# Nanobody variants against the RCK domain of GSU1016

The target is the RCK C-terminal domain of GSU1016, an uncharacterized transporter from Geobacter sulfurreducens.

Target sequence: GKRLRLAGTASEALRSMTVRIAWPGAGRHTVAELARHEKWDVIFGRIRRGDSYLLTGPQVRFQPGDLVTAVGTETELRRVAAFLGE

Starting nanobody, numbered sequentially rather than by an antibody scheme: QVQLVESGGGLVQAGGSLRLSCAASGFTFSDYLMAWFRRAPGKEREFVAAILRSGGLAFYTDSVKGRFTISRDHAKNTVSLQMNSLRPEDTAVYYCAAILVYFELENPGLYDYWGQGTRVTVSA

Here is the predicted structure of the unmutated complex.
């Protein structure tokens, strides 16, 4: 039989995490390049850089010290945090 | 060459159901988030639903929650949209879309690939 997928449930399947970018090489690549290579199954949100906010997009680059939000499963979020730092 | 081909559109009375399908080729389907957007006459494309590459999570715009179900079939490289309890305001051309790196799911400008669309008309 067909498997039906429920609408995403925030309490079970979705988690949100804020990652502090610590990887010194983060600025050498766009977010799109990193996520493509790493195949992260997460949705990136805003970047806080100093006192400013930026929307994440394919041509944006992280910088060390950035705070970025991401939404996804805990497993995928931990992969992102391990790669980029906390 | 990437192709996304939608099918399953048609004319249906309010309260009825339709199932849309989107066949994907030319890229590694399992690496992509798949989404449905729709465009009503005179309006901009709007997000309807998305399903993560893993298939474990789905997202819906508020107006379709509880009525529409998005699903994907890894073996057949298809994404489907089951539309129940259809309303006249669901009348639109429905588009299948794919994105590798997810930012704002509701922003059509960020998606990598698009289908040509399938028309759904819901009569009163």
């Amino acid at each position: 039989g067909k498997r039906l997928r429920l609408a995403g449930t925030a309490s079970e399947a979705l988690r949100s995490m804020t990652v502090r970018i610590a990887w010194p090489g983060a600025g050498r690549h766009t977010v799109a390049e990193l996520a493509r290579h790493e195949k992260w199954d997460v949705i990136f949100g805003r970047i806080r850089r100093g006192d400013s906010y930026l929307l994440t997009g394919p041509q944006v680059r992280f910088q060390p010290g950035d705070l970025v939000t991401a939404v996804g499963t805990e497993t995928e979020l931990r992969r992102v945090a391990a790669f980029l730092g906390e | 060459q990437v192709q996304l081909v939608e099918s399953g559109g048609g004319l249906v009375q309010a309260g009825g159901s339709l199932r849309l399908s989107c066949a994907a080729s030319g890229f590694t389907f399992s690496d992509y988030l798949m989404a449905w957007f729709r465009r009503a006459p005179g309006k901009e494309r709007e997000f309807v639903a998305a399903i993560l590459r893993s298939g474990g999570l789905a997202f819906y715009t508020d107006s379709v929650k509880g009525r529409f179900t998005i699903s994907r079939d890894h073996a057949k490289n298809t994404v489907s949209l089951q539309m129940n309890s259809l309303r006249p305001e669901d009348t639109a051309v429905y588009y299948c879309a794919a994105i590798l790196v997810y930012f704002e799911l509701e922003n059509p400008g960020l998606y990598d690939y698009w289908g040509q669309g399938t028309r759904v008309t819901v009569s009163a």

Every structure and change in binding described here is computed, not measured.

## L52S

Binder Leu52, in CDR2, rests against target Asp41. With serine there, the ranking is essentially unchanged, and the starting design remains the baseline. Ser52 hydrogen-bonds to Asp41, perhaps offsetting the lost packing.

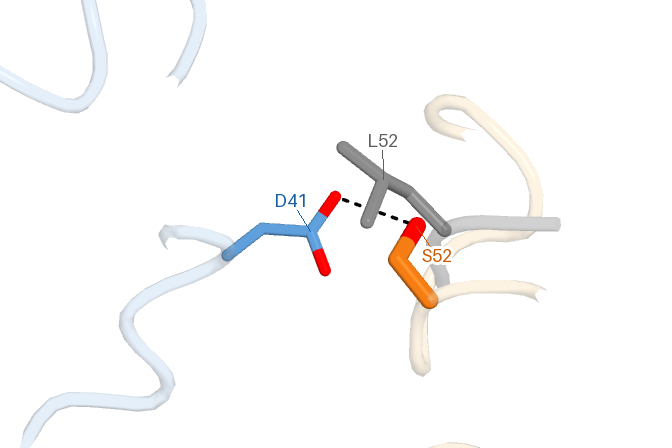
L52S beside target Asp41, with the old side chain gray, the new one orange and target residues blue. Each close-up shows one of several predicted models, with close polar atoms joined by dashes; a bond that most other predictions lack is treated as absent in the text.

## L52S/F103P/L110N

L52S returns with two CDR3 mutations. Binder Phe103 lies against target Val31, Phe44 and Thr56 through Pro58, while binder Leu110 grazes Pro58. The predicted loss is large, and no reliable complex emerges. Proline may distort the loop, but its effect is not isolated.

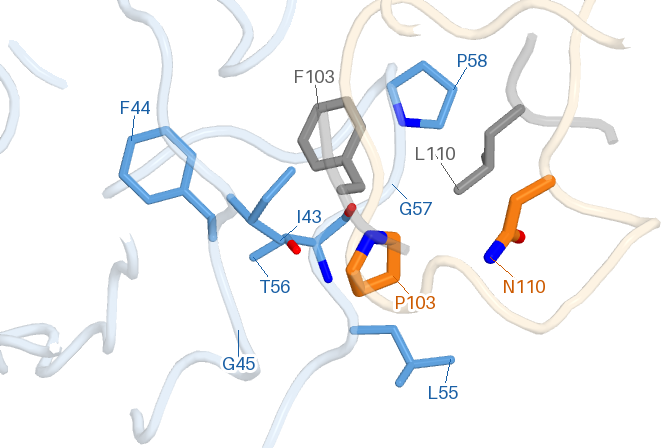
F103P and L110N near target Phe44, Thr56 and Pro58.

## L57W/F59W/L100Q

Binder Leu57 touches target Ala13, Leu14 and Thr73; Phe59 meets target Leu14 and Ile43, and Leu100 target Arg36. The variant ranks better and becomes the baseline. Trp57 spreads along the target loop from Leu6 to Leu14, hydrogen-bonding to Glu12's backbone. Trp59 adds target Leu4 and Leu6, and Gln100 hydrogen-bonds to Arg36. The larger rings plausibly bury more surface, though this variant alone cannot assign credit.

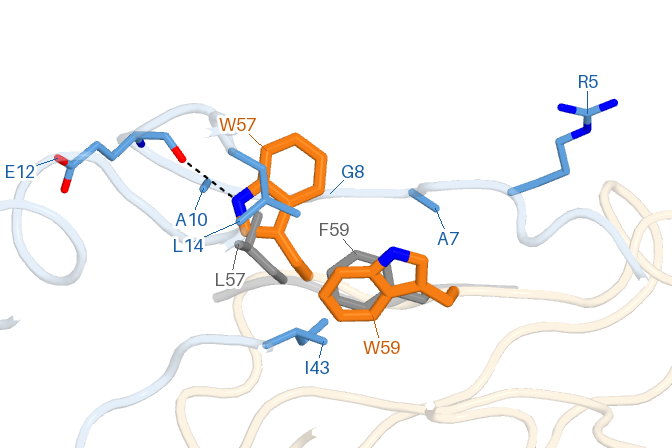
L57W and F59W near target Glu12, Leu14 and Ile43.

## L52V/S54D/G56A

Binder Leu52 and Ser54 meet target Asp41, the serine through a hydrogen bond, while Gly56 pairs backbones with target Thr9. The modelled interaction gets weaker. Asp54 puts a negative charge beside Asp41, Val52 hardly reaches it, and Ala56 loses the backbone bond. Repulsion is one likely contributor.

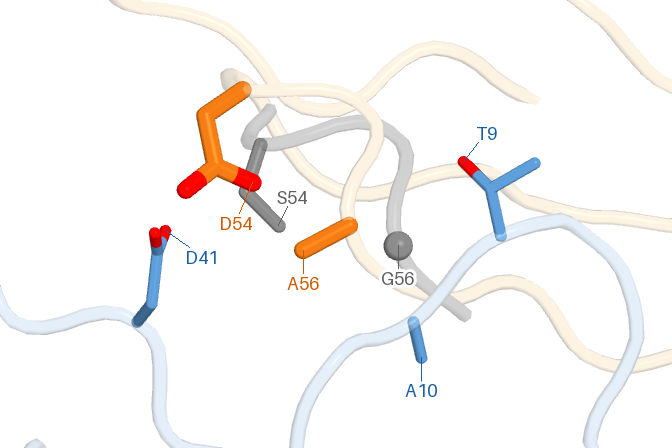
G56A and S54D with target Thr9, Ala10 and Asp41.

## R53Y

Arg53, in the binder's CDR2, leans on target Lys39 and forms a salt bridge with Asp41. Tyrosine ranks far worse. The binder cannot be placed with confidence, possibly because a neutral, rigid ring cannot replace a flexible cation beside the aspartate.

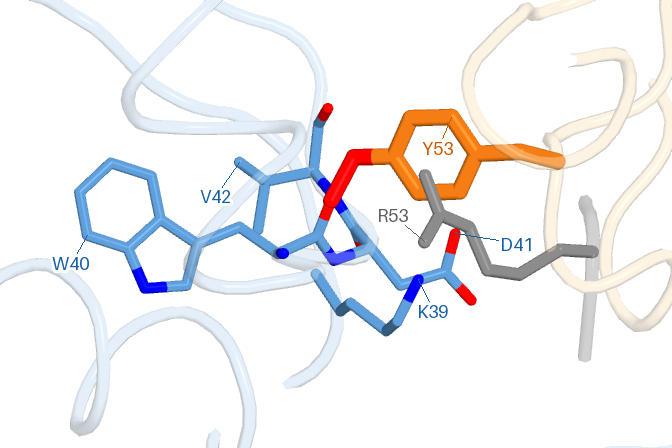
R53Y beside target Lys39 through Val42.

## Q100L

Binder Gln100, in CDR3, touches and hydrogen-bonds to Arg36 on a target helix. Restoring leucine brings a predicted gain and is carried forward. Leu100 keeps the packing alone, suggesting that nonpolar contact is worth more here than the hydrogen bond. The earlier gain therefore probably comes from one or both tryptophans.

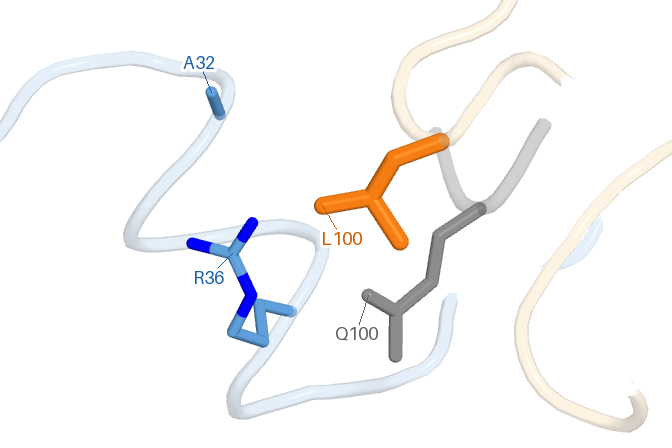
Q100L with target Ala32 and Arg36.

## W57L

Binder Trp57 now covers target Leu6, Ala10, Ala13 and Leu14 and bonds to Glu12's backbone. Going back to leucine makes the modelled interaction much weaker. Leu57 reaches only target Leu14 and Thr73, so the indole's breadth and hydrogen-bond donor appear to matter.

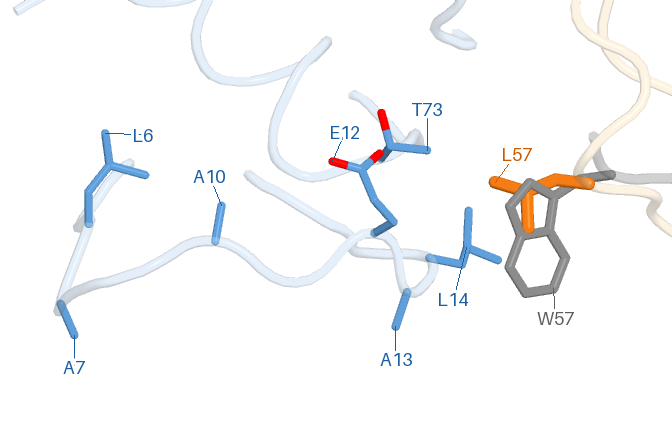
W57L among target Leu6, Glu12, Leu14 and Thr73.

## W57N/W59F/F103L

Three binder aromatics change: Trp57 on the target loop, Trp59 on target Leu4, Leu14 and Ile43, and Phe103 on target Val31, Phe44, Thr56 and Val60. A large predicted loss follows. Asn57 retains only Leu14 and Leu103 only Thr56, while Phe59 still meets Leu14 and Ile43. Removing Trp57 could explain much of this.

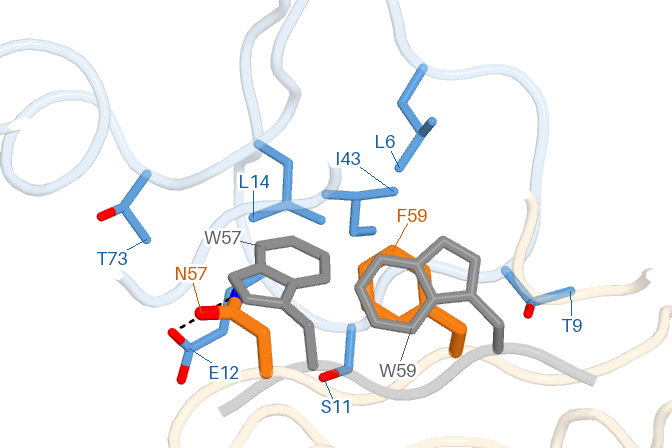
W57N and W59F near target Glu12, Leu14 and Ile43.

## R53Y with Leu100

In the current baseline, binder Arg53 contacts target Lys39 and Asp41, with a backbone hydrogen bond to the latter. Tyrosine again ranks far worse and yields no dependable pose. The penalty thus holds with either glutamine or leucine at binder position 100.

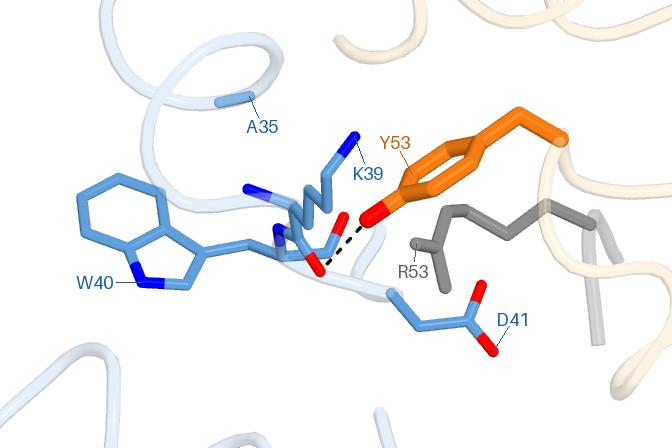
R53Y near target Ala35, Lys39 and Asp41.

## R53K/G56A/A58L

Binder Arg53 sits at target Lys39 and Asp41, while Gly56 and Ala58 skim the target loop around Ala7. The combination gives a large predicted loss. Lys53 bonds to the backbone of target Lys39 and Trp40, Ala56 stays peripheral, and Leu58 meets Ala7. These contacts do not explain the loss, but keeping the positive charge does not prevent it.

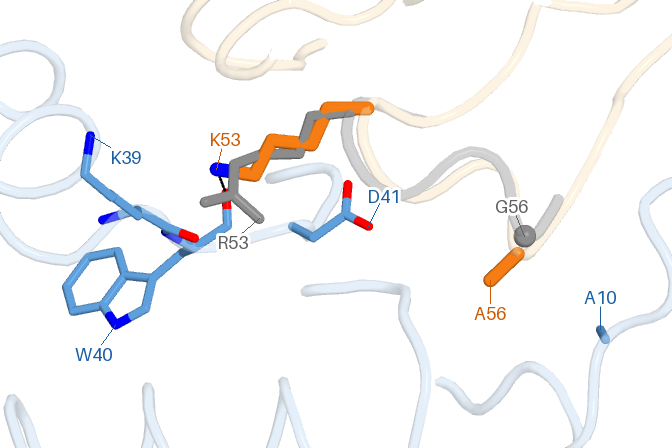
R53K and G56A with target Ala10, Lys39, Trp40 and Asp41.

## A58Y/E104I/E106T

Binder Ala58 brushes target Arg5 through Ala7, Glu104 brushes target Phe44 and Thr56, and Glu106 contacts target Lys2. The modelled interaction becomes far weaker. Tyr58 gains packing and a backbone bond at Ala7, Ile104 finds no steady partner, and Thr106 shifts to target Leu4. Removing two acids near basic target residues may outweigh the added contacts.

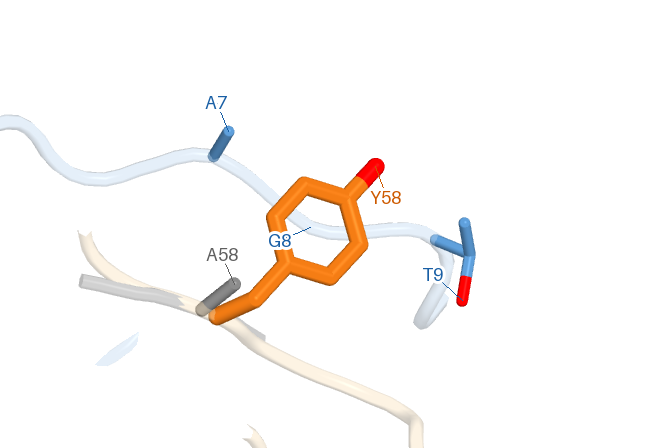
A58Y beside target Ala7, Gly8 and Thr9.

## Y102W

Binder Tyr102, in CDR3, lies along target Asp41, Val42 and Ile43, hydrogen-bonds to Asp41 and pairs backbones with Phe44. Tryptophan ranks far worse. Its ring moves toward target Val31, Thr56 and Val60, trading both bonds for one to Gly57's backbone. It is probably too bulky for the tyrosine's site.

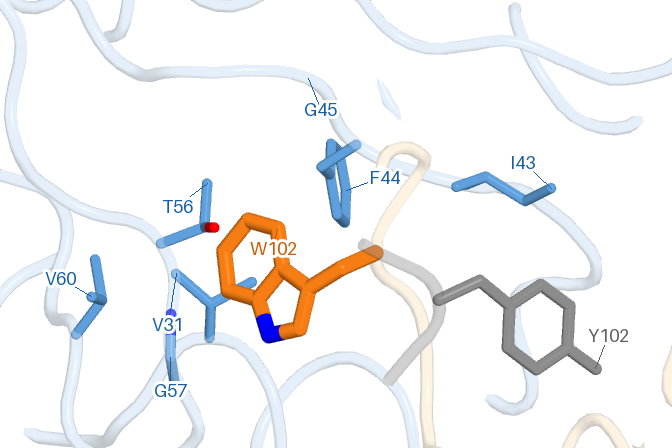
Y102W among target Val31, Phe44, Gly57 and Val60.

## Y102V

Valine replaces the same tyrosine along target Asp41 through Phe44. The result is a predicted loss. Val102 keeps Ile43 and the Phe44 backbone bond but misses Asp41 and Val42, suggesting that the tyrosine's reach and hydroxyl count.

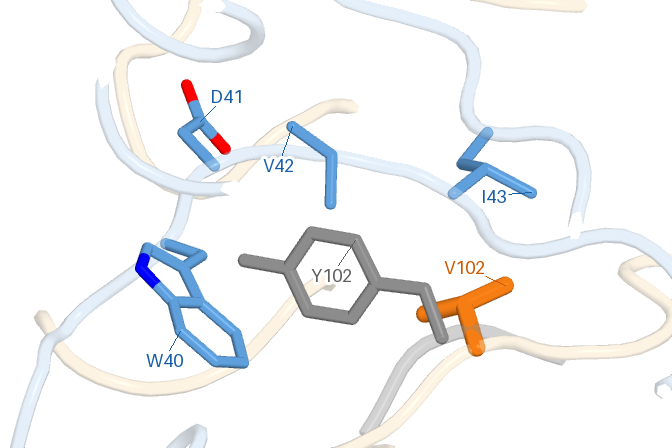
Y102V beside target Trp40 through Ile43.

## W57I

Binder Trp57, spanning target Leu6 to Leu14, becomes isoleucine. This variant ranks worse. Like leucine, Ile57 touches only target Leu14 and Thr73 and lacks the Glu12 bond, so hydrophobicity alone seems insufficient. Its own contacts do not explain why it costs less than leucine.

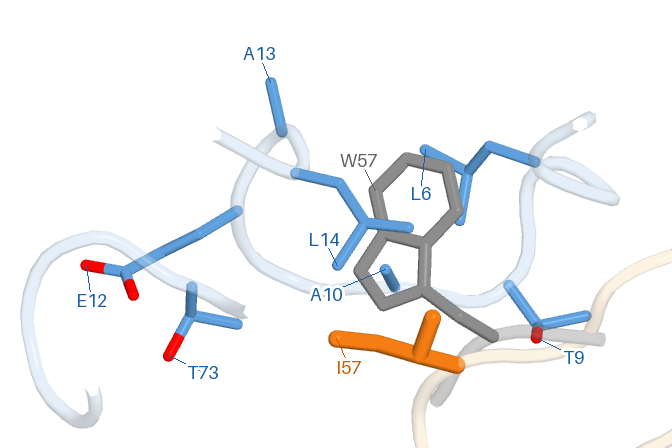
W57I among target Leu6, Glu12, Leu14 and Thr73.

## L52G/W57I/V101S

W57I is joined by mutations at binder Leu52, which touches target Asp41, and Val101, which touches target Val31 and Ala32. The predicted loss is large, with no trustworthy binding geometry. Trimming nonpolar surface at three sites may compound the cost of W57I.

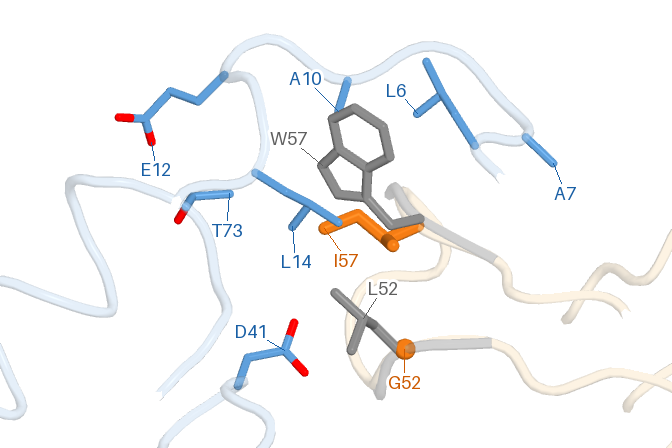
W57I and L52G laid onto the baseline pose, near target Leu14 and Asp41.

## S54Y/G56M/Y102W

Binder Ser54 and Tyr102 both hydrogen-bond to target Asp41, and Gly56 lightly meets target Ala7 through Ala10. Enlarging all three leaves the modelled interaction much weaker and the pose uncertain. Y102W is very costly alone, so the other mutations cannot be judged.

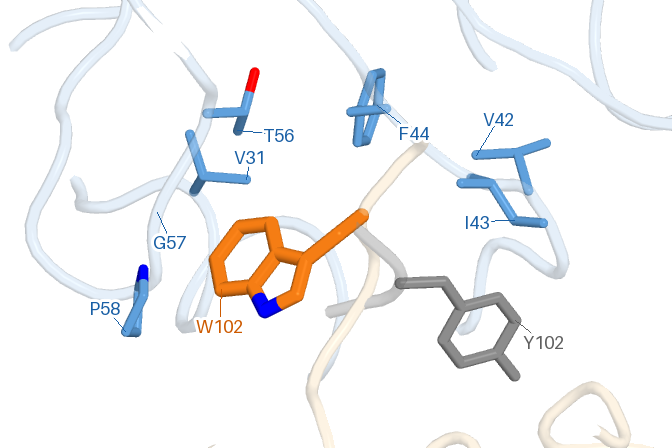
Y102W near target Val31, Ile43, Phe44 and Pro58.

## Y102T

Threonine offers a shorter hydroxyl-bearing side chain in place of binder Tyr102, which bonds to target Asp41. It ranks far worse. Thr102 keeps target Ile43 and the Phe44 backbone bond but does not reach Asp41. A polar group against Ile43 might explain why it costs more than valine.

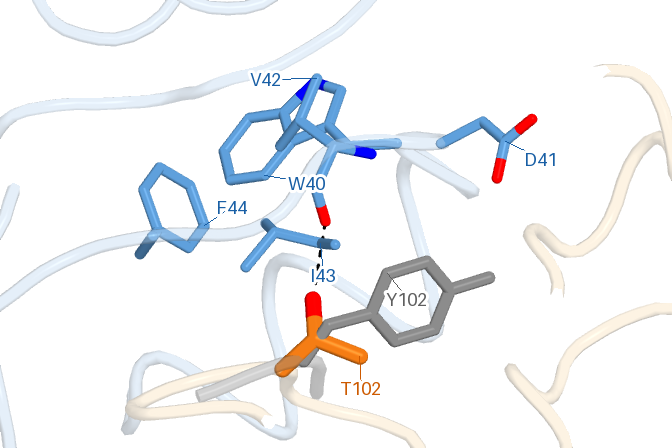
Y102T beside target Trp40 through Phe44.

## F103S

Binder Phe103 nestles among target Val31, Phe44, Thr56 and Val60. With serine, the modelled interaction gets stronger, and the variant becomes the baseline. Ser103 hydrogen-bonds to Phe44's backbone, binder Glu104 gains a salt bridge with target Arg46, and binder Val101 reaches target Pro58. The small polar residue may let CDR3 settle more favorably.

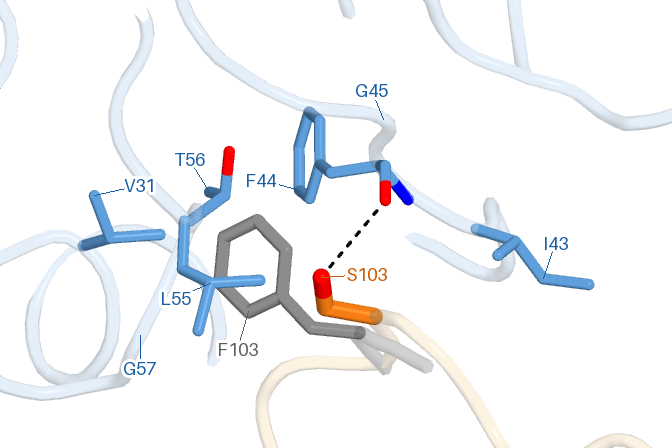
F103S among target Val31, Phe44 and Thr56.

## L57W/F59W/F103S and the target's preferences

The best design carries these three mutations and ranks far better than the start.

Final sequence: QVQLVESGGGLVQAGGSLRLSCAASGFTFSDYLMAWFRRAPGKEREFVAAILRSGGWAWYTDSVKGRFTISRDHAKNTVSLQMNSLRPEDTAVYYCAAILVYSELENPGLYDYWGQGTRVTVSA

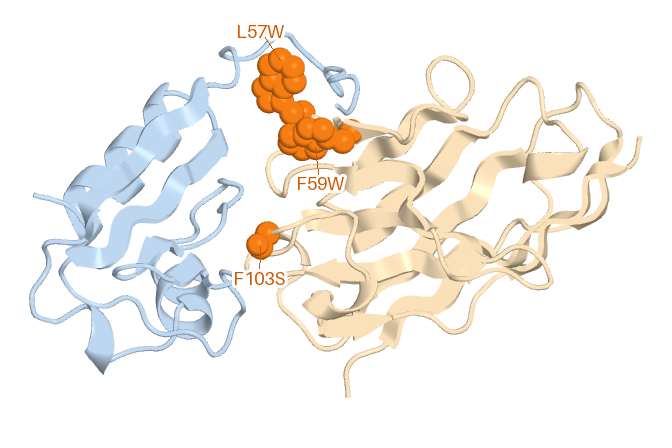
The final complex, target pale blue and binder pale orange, with Trp57, Trp59 and Ser103 as orange spheres.

The predictions favor a binder that surrounds target Asp41 with Arg53, Ser54 and Tyr102. Single mutations support arginine at 53 and tyrosine at 102, while position 52 accepts leucine or serine. At 57, they favor a broad indole that covers the target loop and bonds to its backbone. Trp59 extends that packing, although it is never tested alone.

In CDR3, the preferred pattern is nonpolar Leu100 against the target helix and small, hydrogen-bonding Ser103 beside target Phe44. Binder Glu104 and Glu106 pair with target Arg46 and Lys2, but their separate value is unknown.

The predictions disfavor aliphatic replacements for Trp57, tyrosine at 53, and either larger or shorter side chains at 102. More tentatively, since the evidence comes from combined mutations, they argue against an acid at 54, added bulk at 56 and 58, and proline at 103.